Student: A lysine in a lysine-rich loop of the target, methionine–tRNA ligase, meets several side chains of an 84-residue minibinder. What does the surface around it want from a partner?

The target sequence is: MTKTKNDSIITYNDYMKLNLRIGKIIECEEVKKSKKLLCFKVRIGNRTRQILSGIKGYYEMDELVGKQVLVLENIQPATMAGMQSEGVILSAEDSEGNLALLVPDKNVDTGAEVY

The starting binder is: HTVAEREAIQDRRLIKRAKRLIKDMKDSVEDGGYIPMEKIRGMNFTKAVNDLLAAGVSVSQELKDYLAEAEELLPVLEAMEAAQ

In silico complex, binder last:
């Protein structure tokens, strides 16, 4: 059987488990010996999180610094290319493979709650 | 556009998406560097193609080959995730 994304219906309580926040990318660096990872420092309220994302080549790095992004903060930390990643910067990918970061329509304070 | 033209456009778009996805998944498997979002991207892609097949939409052999590659790589990524 082919594995597919789970389409099961969730409850509002399930949805509330996600700590979704607006963060601001304050630093972006290439990951040594990785063809696809960028390493971000993301300001979320009074916290700074290191988050790795495989979006190299979709954006110019200088257009990423200062960008507000949608972050899932309470995901289990992961090790990627020997580095700790403490969250997920959310992206949308269309049927053609174009990638867009999810950003607030208007500027909000860093750490803004998402619902 | 005719039905055939729309199906060909959709097929070409999914092939374009698959090229980077499959390369990314293969790189992770070869380098031993699991990246959690790649499993999700792979599952989204296989669902998109399988939904077309279930709806009776014409799908090129090239796109079917990419589907097969994704289906082979996903269990490997899952095993890598479990080993973390």
């Amino acid at each position: 059987m082919t594995k597919t994304k789970n389409d099961s219906i969730i409850t509002y309580n399930d949805y509330m488990k996600l700590n979704l926040r607006i963060g601001k990318i304050i630093e972006c660096e290439e990951v040594k010996k990785s063809k696809k990872l960028l390493c971000f420092k993301v300001r979320i309220g009074n916290r700074t999180r290191q988050i790795l994302s495989g979006i190299k080549g979709y954006y110019e790095m200088d257009e990423l610094v200062g960008k507000q992004v949608l972050v899932l903060e309470n995901i289990q930390p992961a090790t990627m290319a020997g580095m700790q990643s403490e969250g997920v910067i959310l992206s949308a990918e269309d049927s053609e493979g174009n990638l867009a970061l999810l950003v607030p329509d208007k500027n909000v304070d860093t750490g803004a709650e998402v619902y | 556009h005719t039905v055939a033209e729309r199906e060909a456009i959709q097929d070409r778009r999914l092939i374009k998406r698959a090229k980077r996805l499959i390369k990314d998944m293969k790189d992770s498997v070869e380098d031993g560097g699991y990246i959690p979002m790649e499993k999700i991207r792979g599952m989204n892609f296989t669902k998109a193609v399988n939904d077309l097949l279930a709806a009776g939409v014409s799908v090129s052999q090239e796109l079917k080959d990419y589907l097969a590659e994704a289906e082979e790589l996903l269990p490997v990524l899952e095993a890598m995730e479990a080993a973390q």

Tutor: We can follow substitutions made to the working design, meaning the best so far. All structures and outcomes here are computed predictions, with no experiment to confirm them. Residues are the binder's unless marked as the target's.

Student: Arg20, on helix 1, rests against target Tyr58 and hydrogen-bonds to the backbone of target Lys56. What does Arg20→Lys do?

Tutor: Computed binding goes down. Lysine gives up both contacts and bonds to the backbone of target Gly97. Keeping the charge apparently does not replace arginine's reach here.

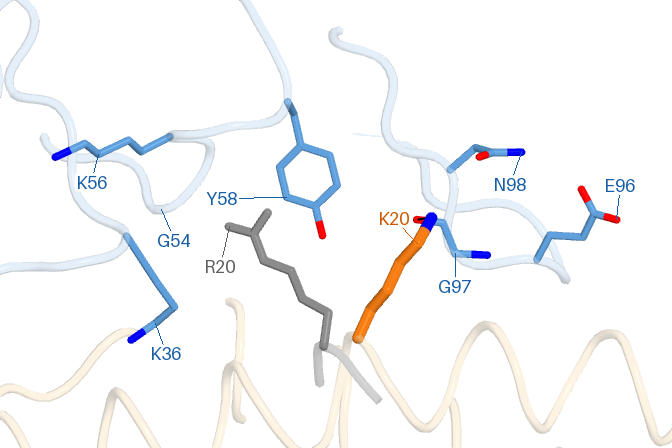
Arg20→Lys, with the old side chain gray, the new one orange, and target residues, including Lys56, Tyr58 and Gly97, blue. Each close-up shows one of several predicted models, with close polar atoms joined by dashes; the text follows the consensus of the predictions, so the two can differ.

Student: Lys16 forms a salt bridge with target Glu96, Arg17 lies along target Ser95 through Gly97, and Lys47 has no stable partner. What about Lys16→Ile, Arg17→Ala and Lys47→Gln?

Tutor: Computed binding goes down sharply, and the binder cannot be placed reliably. Removing positive groups near target Glu96 is a plausible cause, though no substitution is isolated.

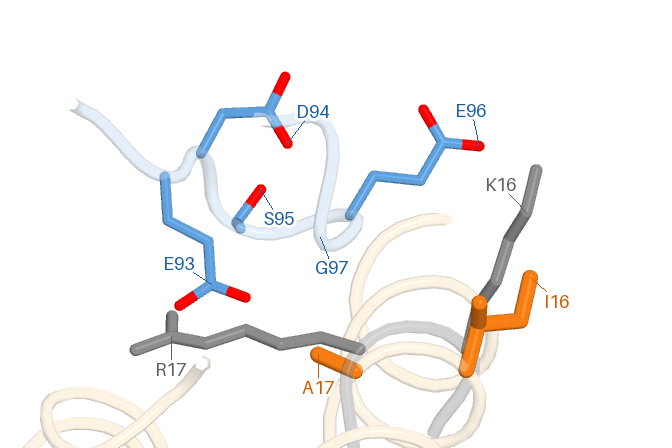
Lys16→Ile and Arg17→Ala, overlaid on the earlier pose near target Ser95, Glu96 and Gly97.

Student: Gly33, in the loop after helix 1, makes no lasting contact. And Gly33→Val?

Tutor: Computed binding goes up, so Val33 enters the working design. It nestles against target Lys33, Ser34 and Ala81, probably filling space that glycine leaves empty. Elsewhere, Arg13 and Arg17 gain polar contacts with target Glu96, and Asp31 bonds to the backbone of target Lys35.

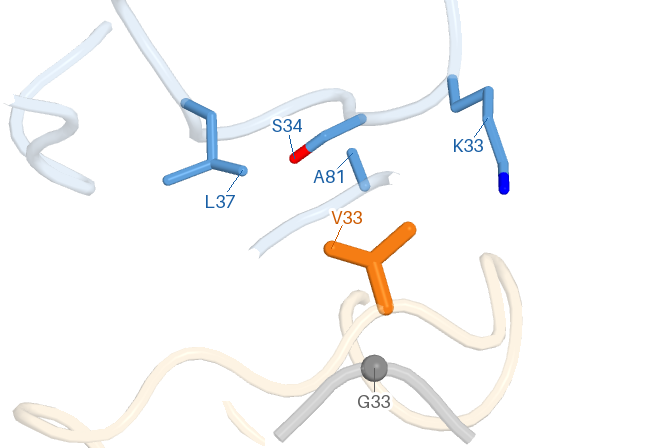
Gly33→Val beside target Lys33, Ser34 and Ala81.

Student: Leu14 grazes target Ser95, Met37 sits against target Val88, and Gln84 brushes target Thr79 and Met80. How do Leu14→Val, Met37→Gln and Gln84→Glu fare?

Tutor: They send computed binding far down. Glu84 settles against target Thr79, but Gln37 scarcely reaches target Val88, Arg17 loses target Glu96, and Arg41 loses a bond to target Tyr58. Making position 37 polar may contribute.

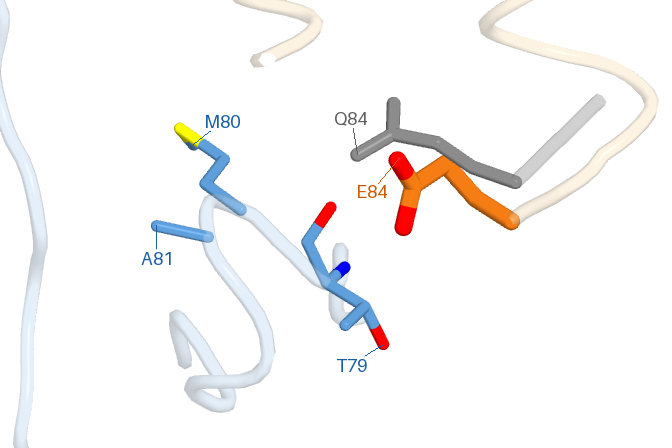
Gln84→Glu near target Thr79, Met80 and Ala81.

Student: With Val33 present, Arg20 still leans on target Tyr58. What does Arg20→Lys do now?

Tutor: Computed binding goes down steeply, with no dependable pose. Arginine's flat end may suit the aromatic ring in this arrangement.

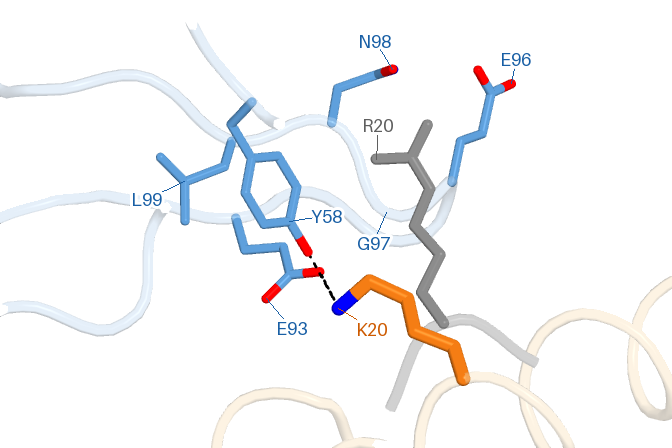
Arg20→Lys near target Tyr58, Glu96, Gly97 and Asn98.

Student: Ser28, on helix 1, hydrogen-bonds to target Lys36, the lysine I began with. What about Ser28→Asn?

Tutor: Computed binding goes a long way down, and the binder's position becomes uncertain. The larger amide may not fit where the hydroxyl does.

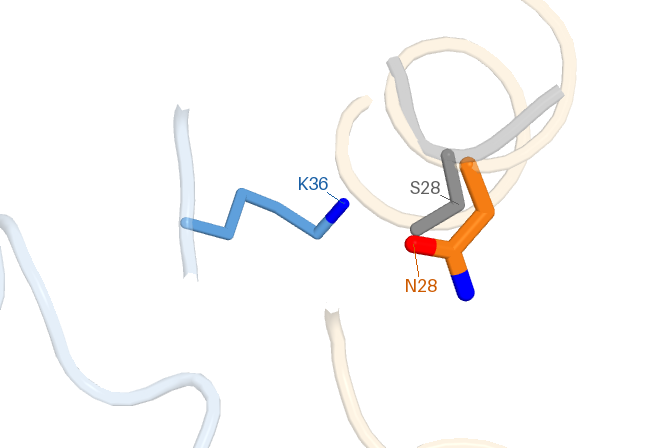
Ser28→Asn, overlaid on the earlier pose beside target Lys36.

Student: Asn44, on helix 2, has no regular partner. What follows from Asn44→Asp?

Tutor: A large drop in computed binding, with no trustworthy placement. The old contacts do not explain it.

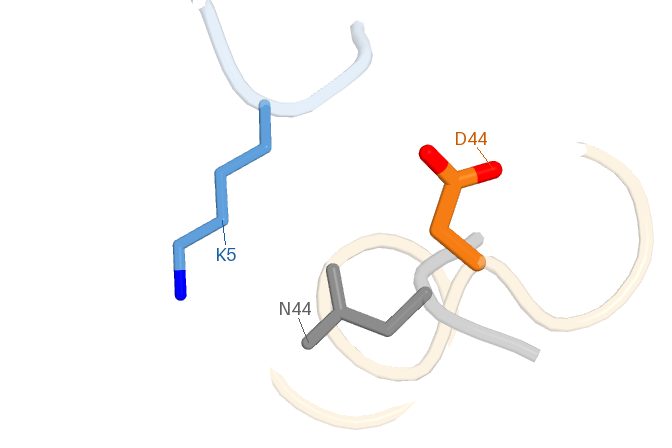
Asn44→Asp, overlaid on the earlier pose near target Lys5.

Student: Glu38, also on helix 2, makes a salt bridge with target Lys36. And Glu38→Leu?

Tutor: Computed binding goes up, and Leu38 is kept. Leucine finds no stable contact itself, but Arg20 gains a hydrogen bond to target Asn98, and Asp31 meets target Ser34. Perhaps the bridge does not repay the cost of stripping water from glutamate.

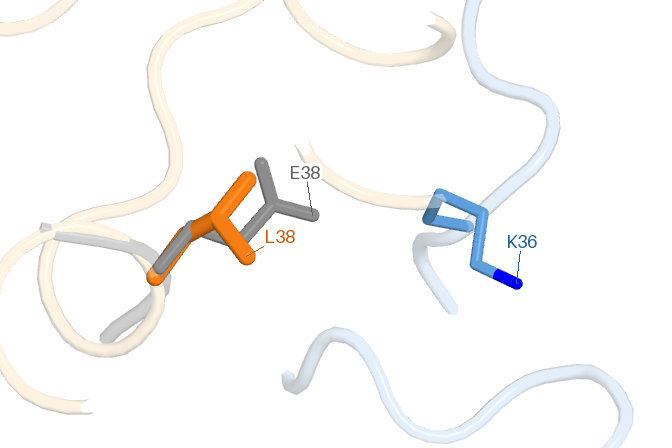
Glu38→Leu beside target Lys36.

Student: Tyr34 and Gln84 skim target Met80 and Thr79, respectively, while Arg41 bonds to target Tyr58 and pairs with target Glu93. What about Tyr34→Thr, Arg41→Val and Gln84→His?

Tutor: Together they take computed binding far down, leaving the pose unresolved. Valine can make neither of arginine's polar interactions, which makes it a suspect, but the others may matter too.

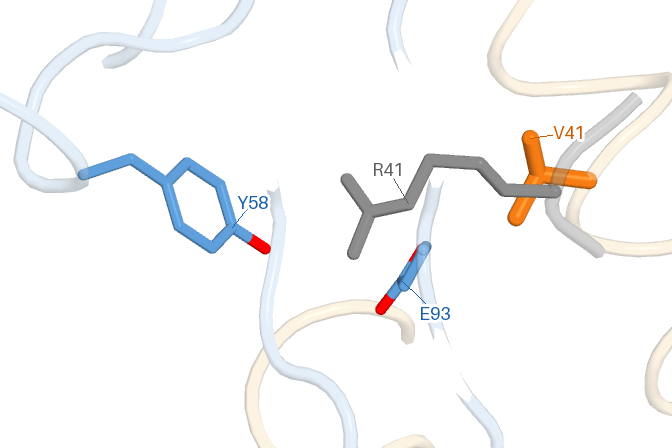
Arg41→Val near target Tyr58 and Glu93.

Student: Asp24 engages target Lys36 and Tyr58, Glu30 pairs with target Lys35, and Pro36 rests on target Met80. How about Asp24→Leu, Glu30→Asn and Pro36→Glu?

Tutor: Computed binding goes down heavily, and no clear pose emerges. This step removes acids facing lysines and puts a charge beside a nonpolar methionine, and either could hurt.

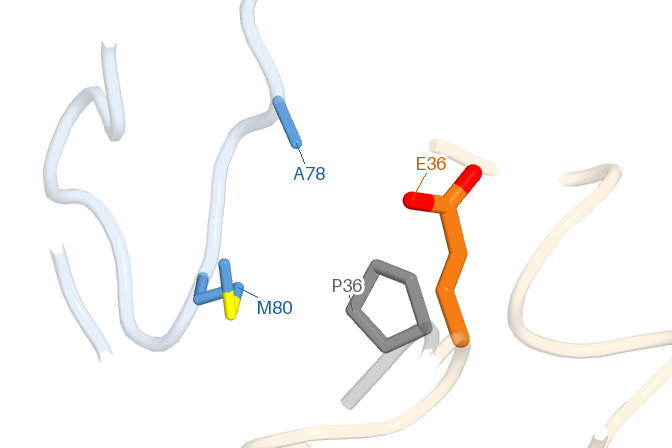
Pro36→Glu, overlaid on the earlier pose near target Ala78 and Met80.

Student: Val33 touches target Lys33, Ser34 and Ala81. What happens with Val33→Gly, now that Leu38 is present?

Tutor: Computed binding goes down sharply, and the binder has no settled position. The reversal supports a real role for valine, through packing or perhaps by stiffening the loop.

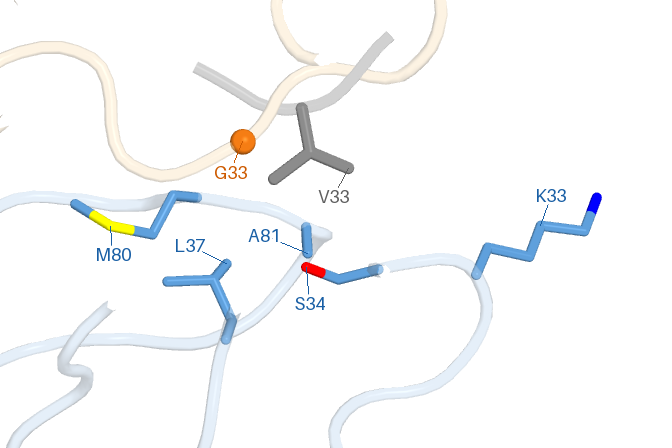
Val33→Gly beside target Lys33, Ser34 and Ala81.

Student: Arg20 now bonds to target Gly97 and Asn98, Asp27 lies against target Lys35 and Lys36, and Leu38 lacks a partner. What about Arg20→Lys, Asp27→Ala and Leu38→Tyr?

Tutor: Computed binding goes up, and all three join the working design. Tyr38 lies against target Lys36 and Gly54, hydrogen-bonding to the glycine's backbone, while Met37 gains target Gly54 and Ile55. Ala27 still touches target Lys36. Lys20 keeps target Gly97 and Asn98 as partners and bonds to the backbone of target Glu96.

Tyrosine's ring and hydroxyl offer a plausible explanation, but the credit cannot be divided. Since Arg20→Lys alone lowers computed binding in earlier designs, it may suit these new surroundings or simply be outweighed.

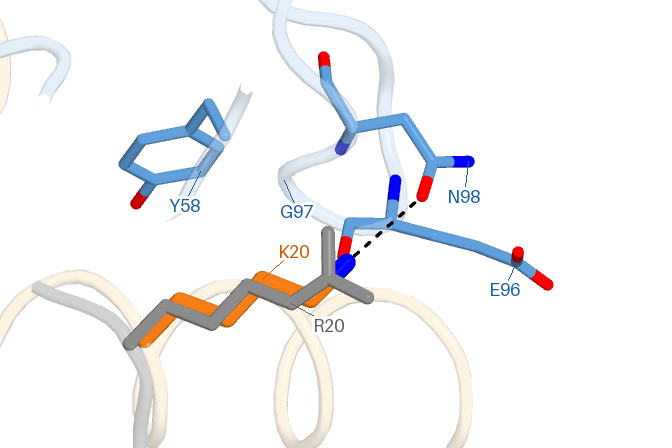
Arg20→Lys among target Tyr58, Glu96, Gly97 and Asn98.

Student: Val57 sits in a loop away from the target. Does Val57→Ala matter?

Tutor: Computed binding stays about level, so Val57 remains. Alanine makes no contact either, which probably explains the indifference.

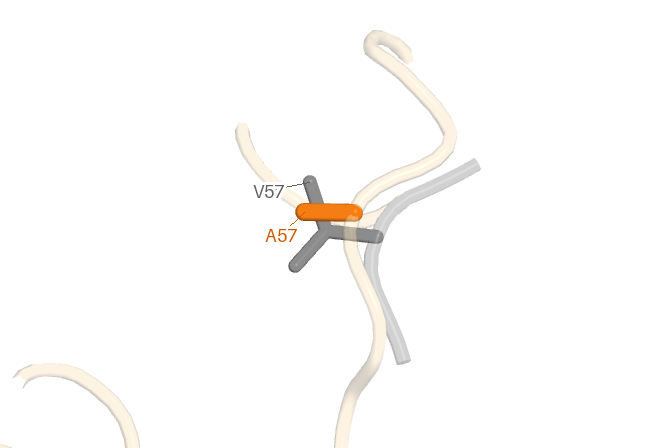
Val57→Ala, with no target residue close enough to draw.

Student: Glu30 pairs with target Lys35, Gly42 has no steady contact, and Met43 grazes target Lys3 and Thr4. And Glu30→Asp, Gly42→Ala and Met43→Leu?

Tutor: There is little change in computed binding, and none is kept. Asp30 only brushes target Lys35, Ala42 finds no partner, and Leu43 skims target Thr4. These positions seem tolerant of modest changes, unless the effects cancel.

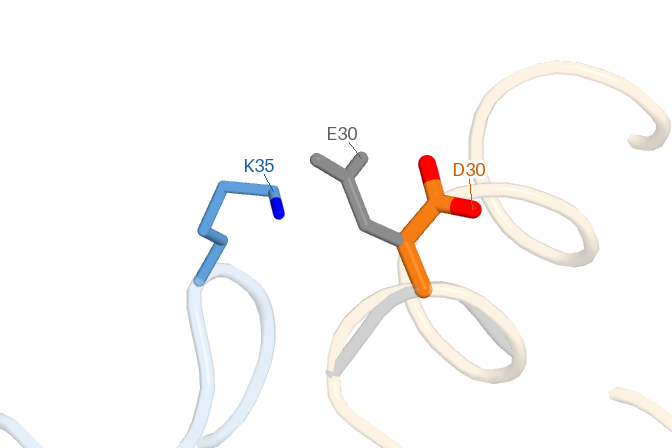
Glu30→Asp beside target Lys35.

Student: What about Met43→Leu alone, given methionine's light touch on target Lys3 and Thr4?

Tutor: Computed binding holds about steady, and Met43 stays. Leucine just reaches target Thr2 and Lys3, suggesting a peripheral position. Arg41 gains packing against target Glu93 and Asn44 bonds to target Lys5, without evident benefit.

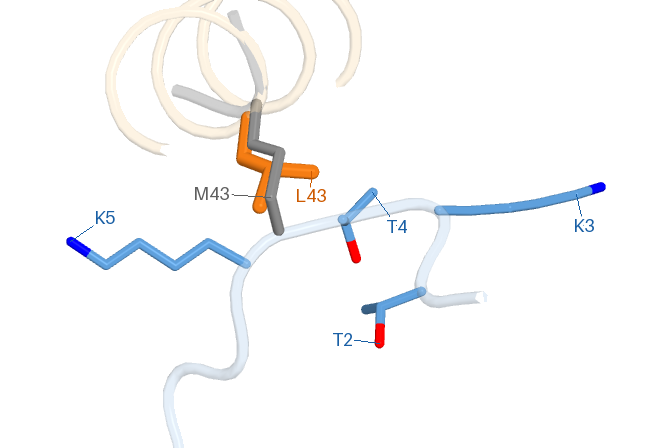
Met43→Leu near target Thr2, Lys3, Thr4 and Lys5.

Student: Met37, early in helix 2, fits against target Gly54 and Ile55. How does Met37→Leu fare?

Tutor: Computed binding goes down. Leucine holds neither contact. Both side chains are nonpolar, so methionine's longer, flexible, unbranched shape is the likely advantage.

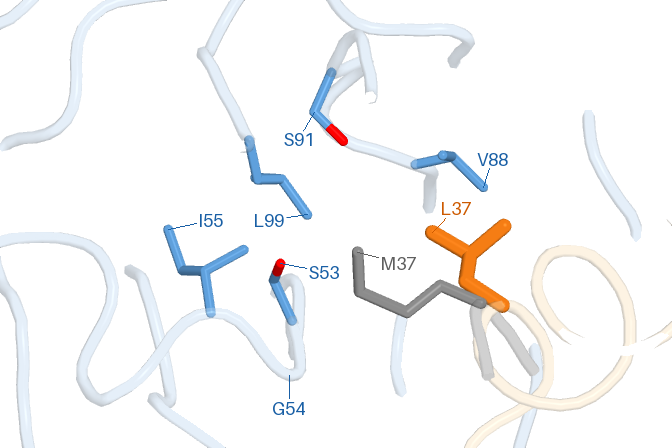
Met37→Leu near target Gly54, Ile55 and Val88.

Student: Asp31 touches target Ser34 and holds target Lys35 by a salt bridge and a backbone hydrogen bond. Ile35 meets target Leu37, and Asn44 grazes target Lys5. What about Asp31→Glu, Ile35→Met and Asn44→Lys?

Tutor: Computed binding goes far down. Met35 keeps target Leu37, but Glu31 only skims the lysine-rich loop, and Lys44 has no stable partner. Arg17, Asp24 and Glu30 also lose contacts. The longer acid may disturb a close fit, though this step does not isolate it.

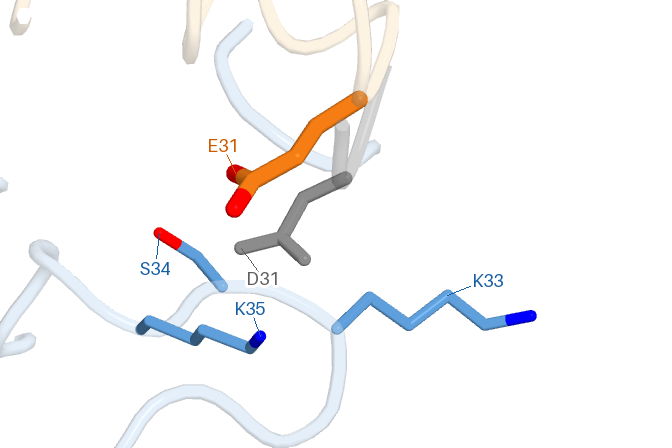
Asp31→Glu beside target Lys33, Ser34 and Lys35.

Student: And Glu30→Asp alone, where glutamate bridges to target Lys35?

Tutor: Computed binding is essentially unchanged, so Glu30 stays. The shorter acid hardly reaches the lysine, suggesting that this bridge contributes little.

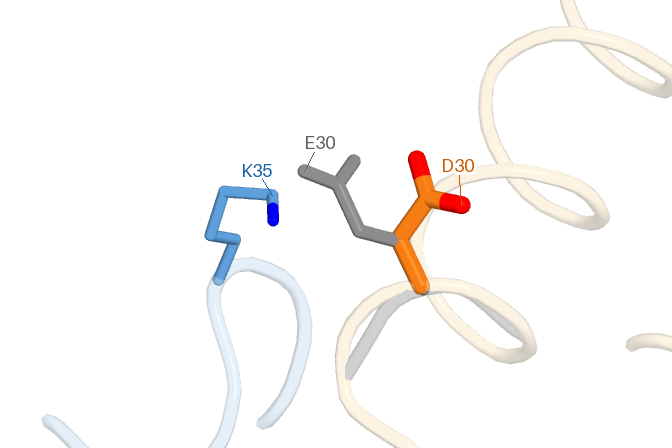
Glu30→Asp near target Lys35.

Student: Which design comes out best overall?

Tutor: The one carrying Arg20→Lys, Asp27→Ala, Gly33→Val and Glu38→Tyr relative to the start. Its computed binding is far higher, and its interface is predicted with confidence.

Its sequence is: HTVAEREAIQDRRLIKRAKKLIKDMKASVEDGVYIPMYKIRGMNFTKAVNDLLAAGVSVSQELKDYLAEAEELLPVLEAMEAAQ

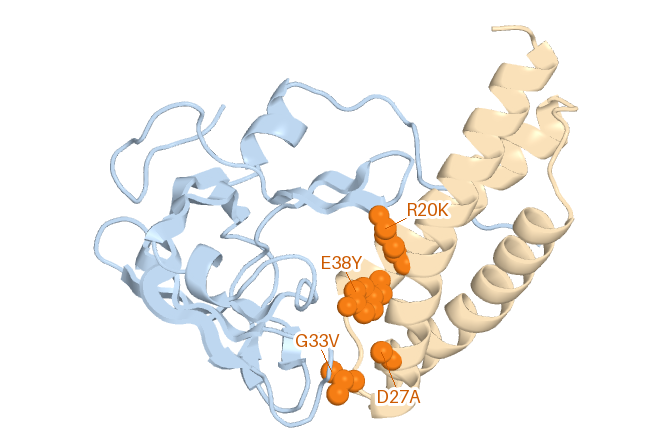
The whole final complex, with the target pale blue, the binder pale orange, and side chains that differ from the start as orange spheres.

Student: So what does this target want from a binder?

Tutor: The predictions most clearly favor valine at 33, against target Lys33, Ser34 and Ala81, and flexible methionine at 37, against target Gly54 and Ile55. At 38 they prefer an uncharged side chain to glutamate, with tyrosine in the best combination, and at 28 serine over asparagine.

They also favor keeping complementary charges: Asp24 and Asp31 facing target Lys36 and Lys35, and Arg13, Lys16, Arg17 and Arg41 facing target Glu93 and Glu96. That evidence comes from contacts and grouped substitutions, so it is less direct. Lysine at 20 is supported only alongside Ala27 and Tyr38.

The predictions argue against glycine at 33, leucine at 37 and aspartate at 44, while conservative changes at 30, 43 and 57 make little difference. A salt bridge alone is no reason to protect a residue, because here side-chain length and fit appear to matter as much as charge.